Client: What surface does the binder cover on this target, a universal stress protein from Streptosporangiaceae?

The target sequence is: MHAAPCPVVVIGEHHHPRTAEIAVGVTGHPGQQPVLEFAFTEADLRASALRAVHAWTHPVSRAPGDMLPLVYDVEAVADEERRVLAEAVAGWREKFPDVAVRLLCAHANTTDTLIDASDRADLLVLGLRGRRLTGAIPGSVTHAVLHHARCPVAVIR

The starting binder, a 93-residue minibinder, is: MVVVVRYEPDDPDAEELRDRVLRVLEDFDDEDYRIEVYRDPDTGSLVLALYRGGELVIAIYMPIGGLSEEERRRALDLLEEFARSFARVARRR

Consultant: It covers the target's last strand and parts of the neighboring helices. The binder's fourth strand runs alongside, making backbone hydrogen bonds to the target's Val153, Val155 and Arg157. A binder loop reaches the helix bearing His143, Leu146 and His147, and the binder's second helix meets the target's Phe38, Glu42 and Leu123. All structures and binding changes here come from computation, with nothing measured in a lab.

Client: What happens on swapping phenylalanine 82 to methionine, in the binder's second helix?

Consultant: That is predicted to impair binding. Phe82 rests against the target's Phe38, Glu42 and Leu123, while methionine keeps only Phe38. The binder's Ser85 gains a hydrogen bond to Glu42, but a flexible chain probably fills this spot less well than a flat ring. The starting design remains the baseline, the one to beat.

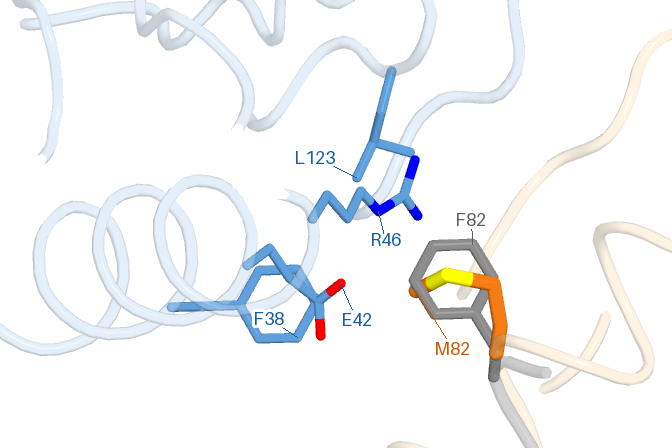
Phenylalanine 82 to methionine, with the old side chain gray, the new one orange, and the target's Phe38, Glu42, Arg46 and Leu123 blue. Throughout, dashed lines are the polar contacts of just the one model drawn; only those that persist from model to model count as bonds in the text.

Client: And isoleucine 60 to methionine, in the fourth strand?

Consultant: The predicted effect is strongly negative. Either side chain touches the target's Ala154, though the binder's Phe82 loses Phe38. Those contacts hardly explain so large a drop. Isoleucine branches close to the backbone, which suits strands, and that may matter here.

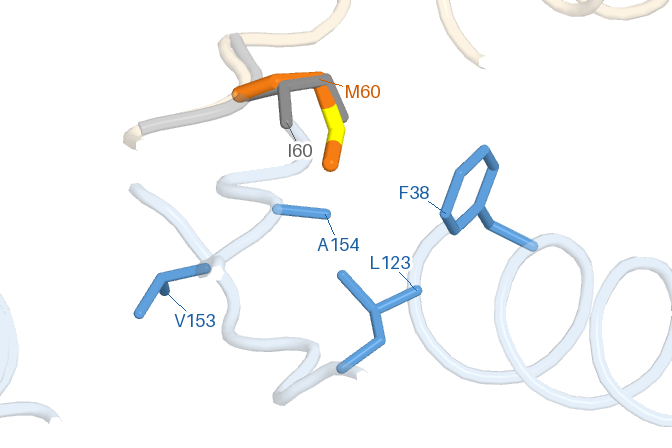
Isoleucine 60 to methionine, with the target's Phe38, Leu123, Val153 and Ala154.

Client: What about its neighbor, alanine 59 to valine?

Consultant: This swap is predicted to diminish binding. Ala59 pairs backbone to backbone with the target's Val155. With valine the binder sits differently, pairing with the target's Pro7 and Val9 instead. The original arrangement may lack room for a bigger side chain.

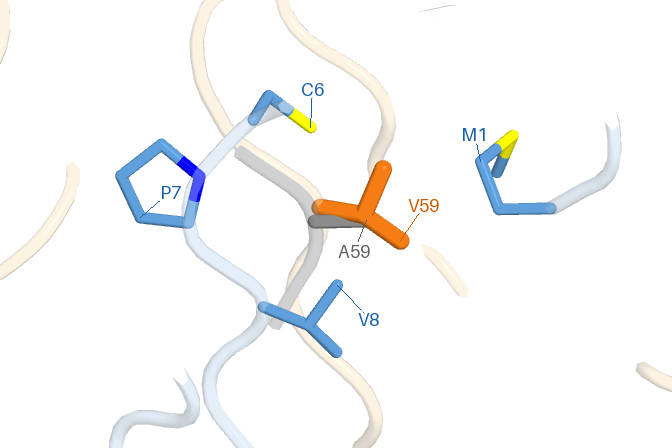
Alanine 59 to valine, with the old binder laid onto the new pose near the target's Cys6, Pro7 and Val8.

Client: How does threonine 43 to leucine fare, in a binder loop?

Consultant: It is predicted to be damaging. Both residues lie against the target's Leu146 and His147, so the contacts don't show why. A small polar side chain may suit a loop beside a histidine better than a larger, oily one.

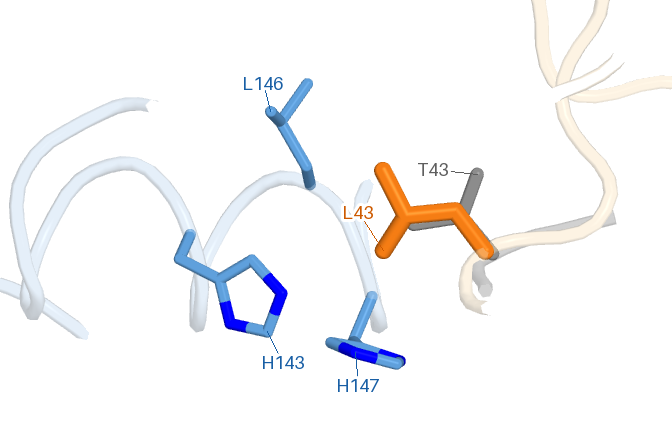
Threonine 43 to leucine, with the target's His143, Leu146 and His147.

Client: Back in the fourth strand, what does tyrosine 61 to valine do?

Consultant: It is predicted to impair binding severely. Tyr61 spans the target's Leu146 and Val155 while its backbone bonds to Val153. With valine, the binder cannot be placed reliably. I infer that the broad ring helps anchor the strand by covering those hydrophobic side chains.

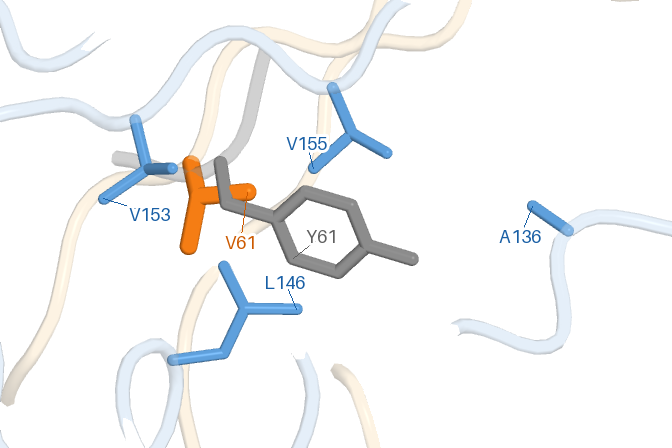
Tyrosine 61 to valine, with the variant laid onto the earlier pose beside the target's Leu146, Val153 and Val155.

Client: Suppose we swap phenylalanine 82 to tryptophan.

Consultant: The predicted effect is negative. Tryptophan keeps the target's Leu123 and reaches Arg46, but gives up Phe38 and Glu42. Taken with methionine, this suggests that the site prefers phenylalanine's size and shape to either a slimmer chain or a larger ring.

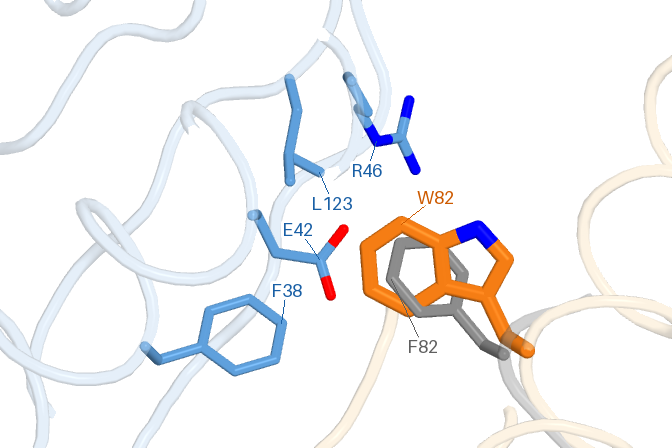
Phenylalanine 82 to tryptophan, with the target's Phe38, Glu42, Arg46 and Leu123.

Client: What about isoleucine 58 to valine, in the fourth strand?

Consultant: That is predicted to be tolerated, with essentially no change. Valine is one carbon shorter but still branched and hydrophobic, and it keeps the target's Phe38 and Ile156. The binder's Phe82 loses Phe38, so that contact appears dispensable. With no gain, the baseline stays.

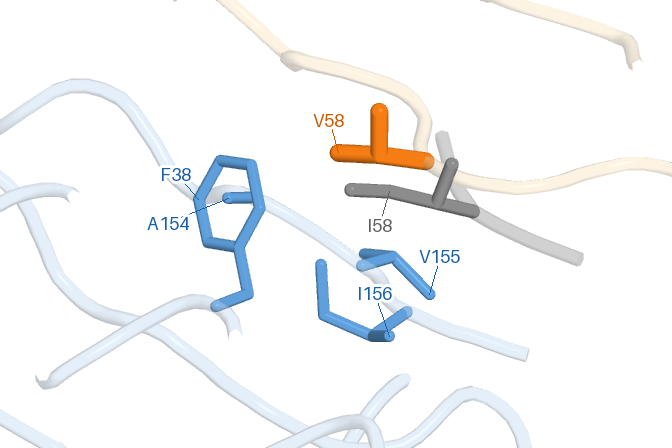
Isoleucine 58 to valine, with the target's Phe38, Ala154, Val155 and Ile156.

Client: And isoleucine 60 to phenylalanine?

Consultant: This design is predicted to diminish binding. The ring adds the target's Phe38 and Leu123 to the existing Ala154 contact, and the binder shifts. Its Phe82 trades Phe38 for Pro152, and its Arg88 forms a salt bridge with the target's Glu42. Extra contacts need not mean a better fit. Like methionine, phenylalanine lacks isoleucine's compact branching, which may be what this position needs.

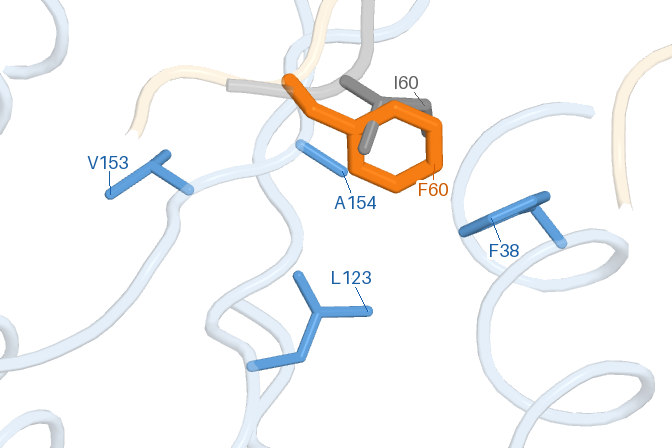
Isoleucine 60 to phenylalanine, with the target's Phe38, Leu123, Val153 and Ala154.

Client: How does alanine 59 to isoleucine turn out?

Consultant: It is predicted to be very damaging. The backbone pairing with the target's Val155 gives way to pairing with Pro7 and Val9, and the side chain meets Cys6. As with valine, added bulk seems to push the binder into another arrangement.

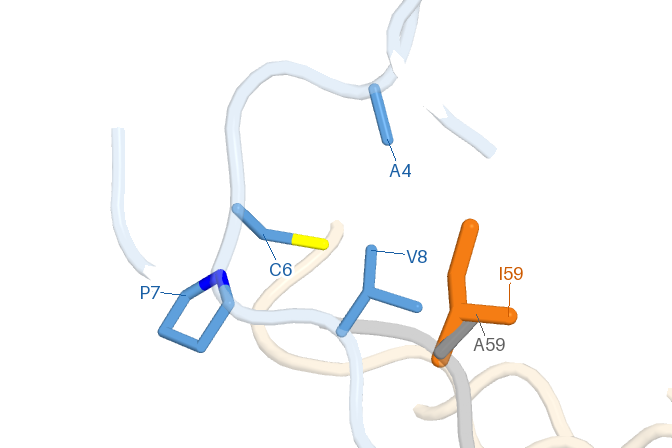
Alanine 59 to isoleucine, with the old binder laid onto the new pose near the target's Cys6, Pro7 and Val8.

Client: What about glycine 54 to aspartate, in the loop before the fourth strand?

Consultant: This is predicted to improve binding, and the design becomes the baseline. Neither residue has a stable contact with the target, so the effect looks indirect. The binder's Glu55 now touches the target's Arg157, Glu81 forms a salt bridge with Arg46, and Phe82 moves from Phe38 to Arg46. Aspartate might steady the loop, or its negative charge might suit a surface bearing arginines.

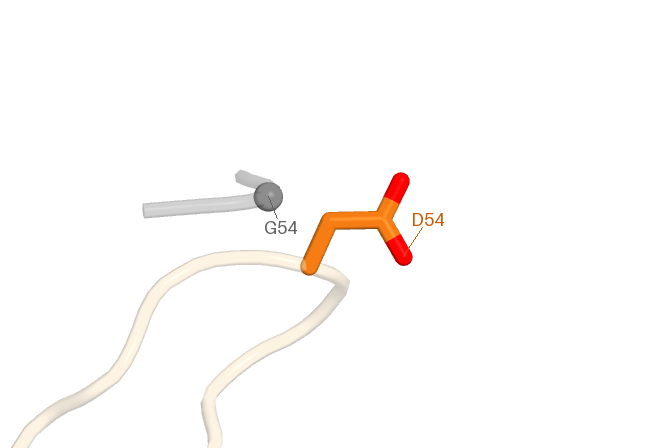
Glycine 54 to aspartate, with no target residue close enough to draw.

Client: With Asp54 in place, what does tyrosine 61 to valine do?

Consultant: The predicted effect is strongly negative. Tyrosine holds the target's Leu146 and Val155, whereas the valine design again has no dependable position on the target. The loop swap apparently cannot make up for the missing ring.

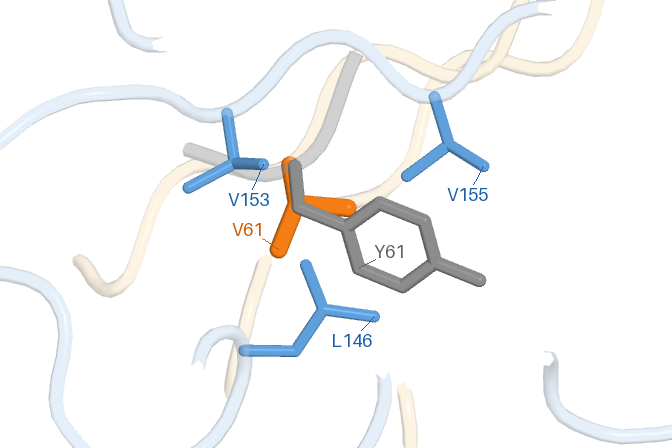
Tyrosine 61 to valine, with the variant laid onto the earlier pose beside the target's Leu146, Val153 and Val155.

Client: And alanine 59 to arginine on this baseline?

Consultant: That is predicted to diminish binding sharply. Alanine allows backbone pairing with the target's Val155, but with arginine it is unclear where the binder sits. The charge may be unwelcome, though size alone would also account for the uncharged swaps here.

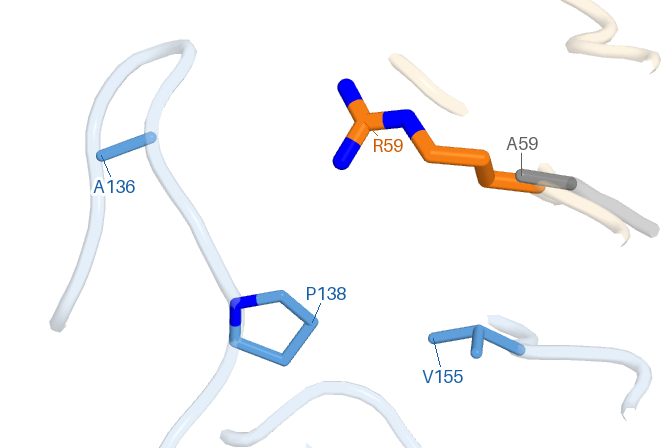
Alanine 59 to arginine, with the variant laid onto the earlier pose beside the target's Ala136, Pro138 and Val155.

Client: What about tyrosine 61 to glutamine?

Consultant: It is predicted to be highly damaging. In place of tyrosine's contacts with the target's Leu146, Val153 and Val155, no convincing complex emerges. Glutamine is longer than valine and polar, yet neither offers a broad, flat face, which is probably what this hydrophobic patch wants.

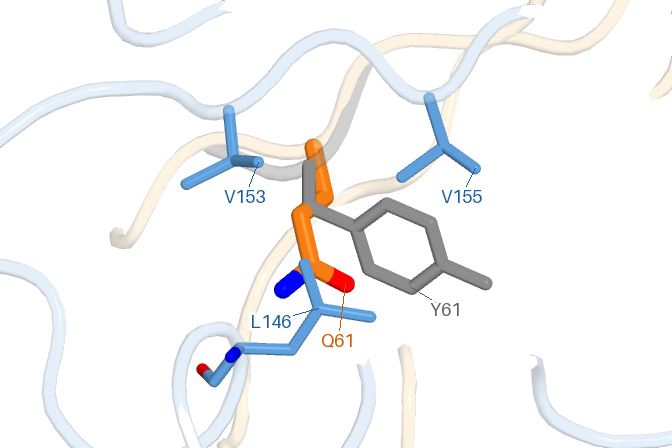
Tyrosine 61 to glutamine, with the variant laid onto the earlier pose beside the target's Leu146, Val153 and Val155.

Client: How does alanine 59 to methionine fare?

Consultant: This swap is predicted to impair binding greatly. The binder relocates, its backbone leaving the target's Val155 for Pro7 and Val9. Methionine is unbranched and flexible, so the trouble seems to be volume rather than branching.

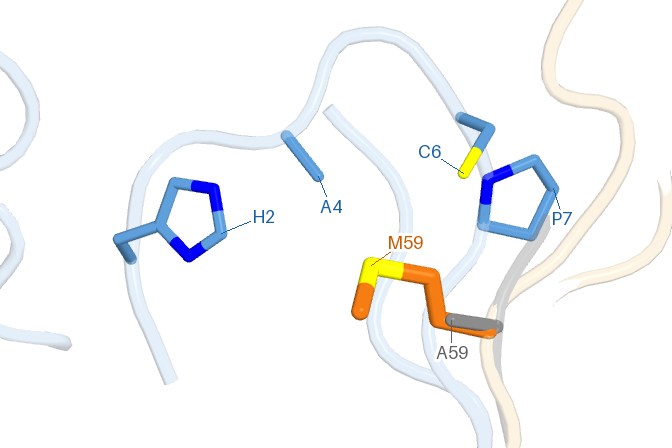
Alanine 59 to methionine, with the old binder laid onto the new pose near the target's Ala4, Cys6 and Pro7.

Client: And alanine 59 to isoleucine, now alongside Asp54?

Consultant: The predicted effect is heavily negative. The binder shifts, and Ile59 leaves the target's Val155 to pair with Pro7 and Val9 and touch Cys6. The binder's Tyr61 picks up Val8 and its Phe82 picks up Pro152. However, its Asp42 loses hydrogen bonds to His143 and His147, and its Thr43 loses Leu146. Crowding at one position seems to unsettle the wider interface.

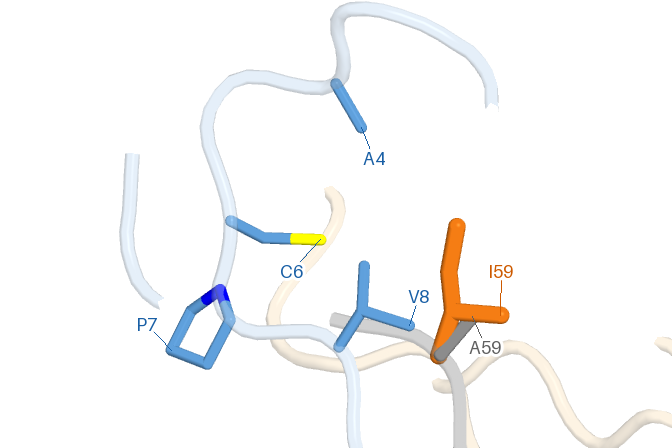
Alanine 59 to isoleucine, with the old binder laid onto the new pose near the target's Ala4, Cys6, Pro7 and Val8.

Client: What happens with tyrosine 7 to glycine, in a loop near the start of the binder?

Consultant: That is predicted to boost binding, so Gly7 joins Asp54 in the baseline. Neither tyrosine nor glycine keeps a lasting hold on the target, and the contacts leave the gain unexplained. Glycine's freedom might let the binder's own fold settle differently, but that is a guess.

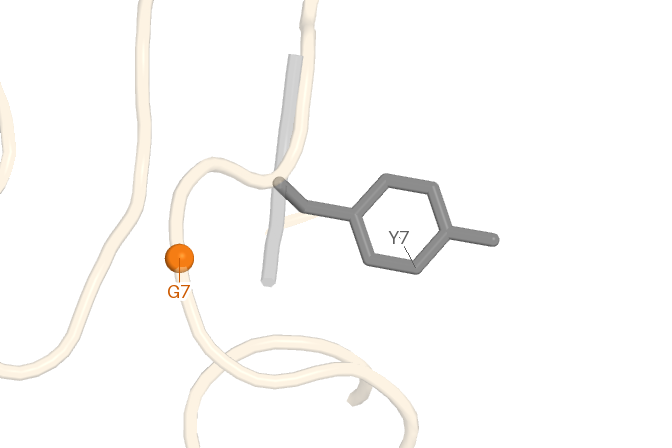
Tyrosine 7 to glycine, with the old binder laid onto the new pose and no target residue close enough to draw.

Client: With both of those carried forward, what does tyrosine 61 to valine do?

Consultant: It is predicted to diminish binding greatly. This time the binder can be placed: valine keeps the target's Leu146 and the backbone bond to Val153, but misses Val155. The binder's Thr43 loses Leu146 and its Pro63 loses Cys151, while its Glu81 and Ser85 gain packing against Arg46 and Phe38, respectively. Backbone pairing seems insufficient without the ring's coverage.

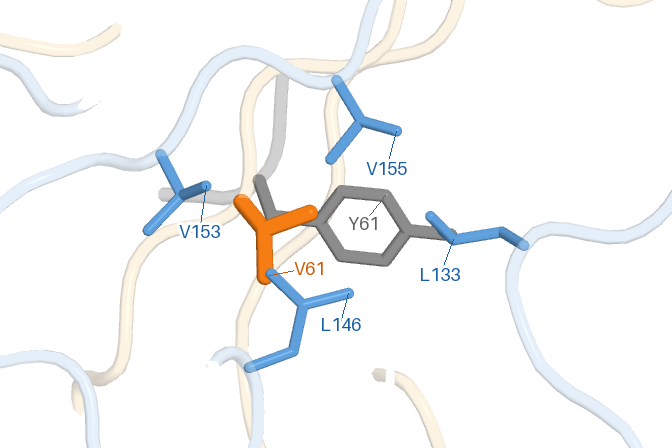
Tyrosine 61 to valine, with the target's Leu133, Leu146, Val153 and Val155.

Client: Which design comes out best overall?

Consultant: The one combining glycine 54 to aspartate with tyrosine 7 to glycine. It is predicted to improve binding over the start, and its interface is modelled with confidence.

Its sequence is: MVVVVRGEPDDPDAEELRDRVLRVLEDFDDEDYRIEVYRDPDTGSLVLALYRGDELVIAIYMPIGGLSEEERRRALDLLEEFARSFARVARRR

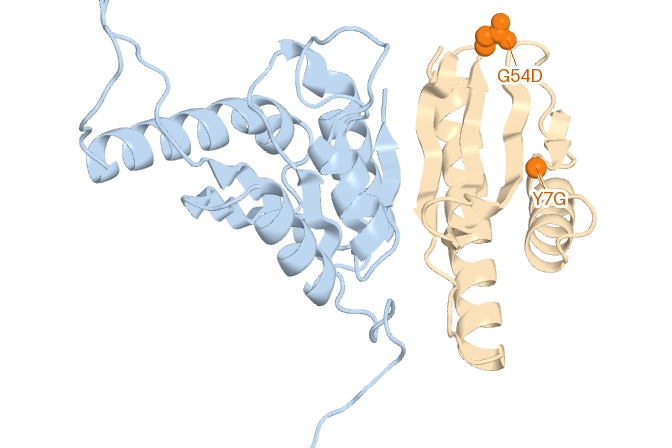
The whole final complex, with the target pale blue, the binder pale orange and the side chains that differ from the start as orange spheres.

Client: So what does this target want from a binder?

Consultant: The predictions favor a strand that pairs with the target's Val153, Val155 and Arg157, through the binder's Tyr61, Ala59 and Val57. Position 59 does best as small alanine, and 61 with an aromatic ring across the target's Leu146 and Val155. Position 60 favors isoleucine against Ala154, while 58 accepts isoleucine or valine against Phe38 and Ile156. Beyond the strand, they favor threonine at 43 beside the target's Leu146 and His147, and phenylalanine at 82 against Leu123.

Around this core, the best design has salt bridges from its Glu55, Glu81 and Arg88 to the target's Arg157, Arg46 and Glu42, respectively, though none is tested alone. Loop positions without direct contact also matter, with Asp54 and Gly7 favored. Above all, the predictions advise against enlarging Ala59, removing the ring at 61, or putting methionine at 60.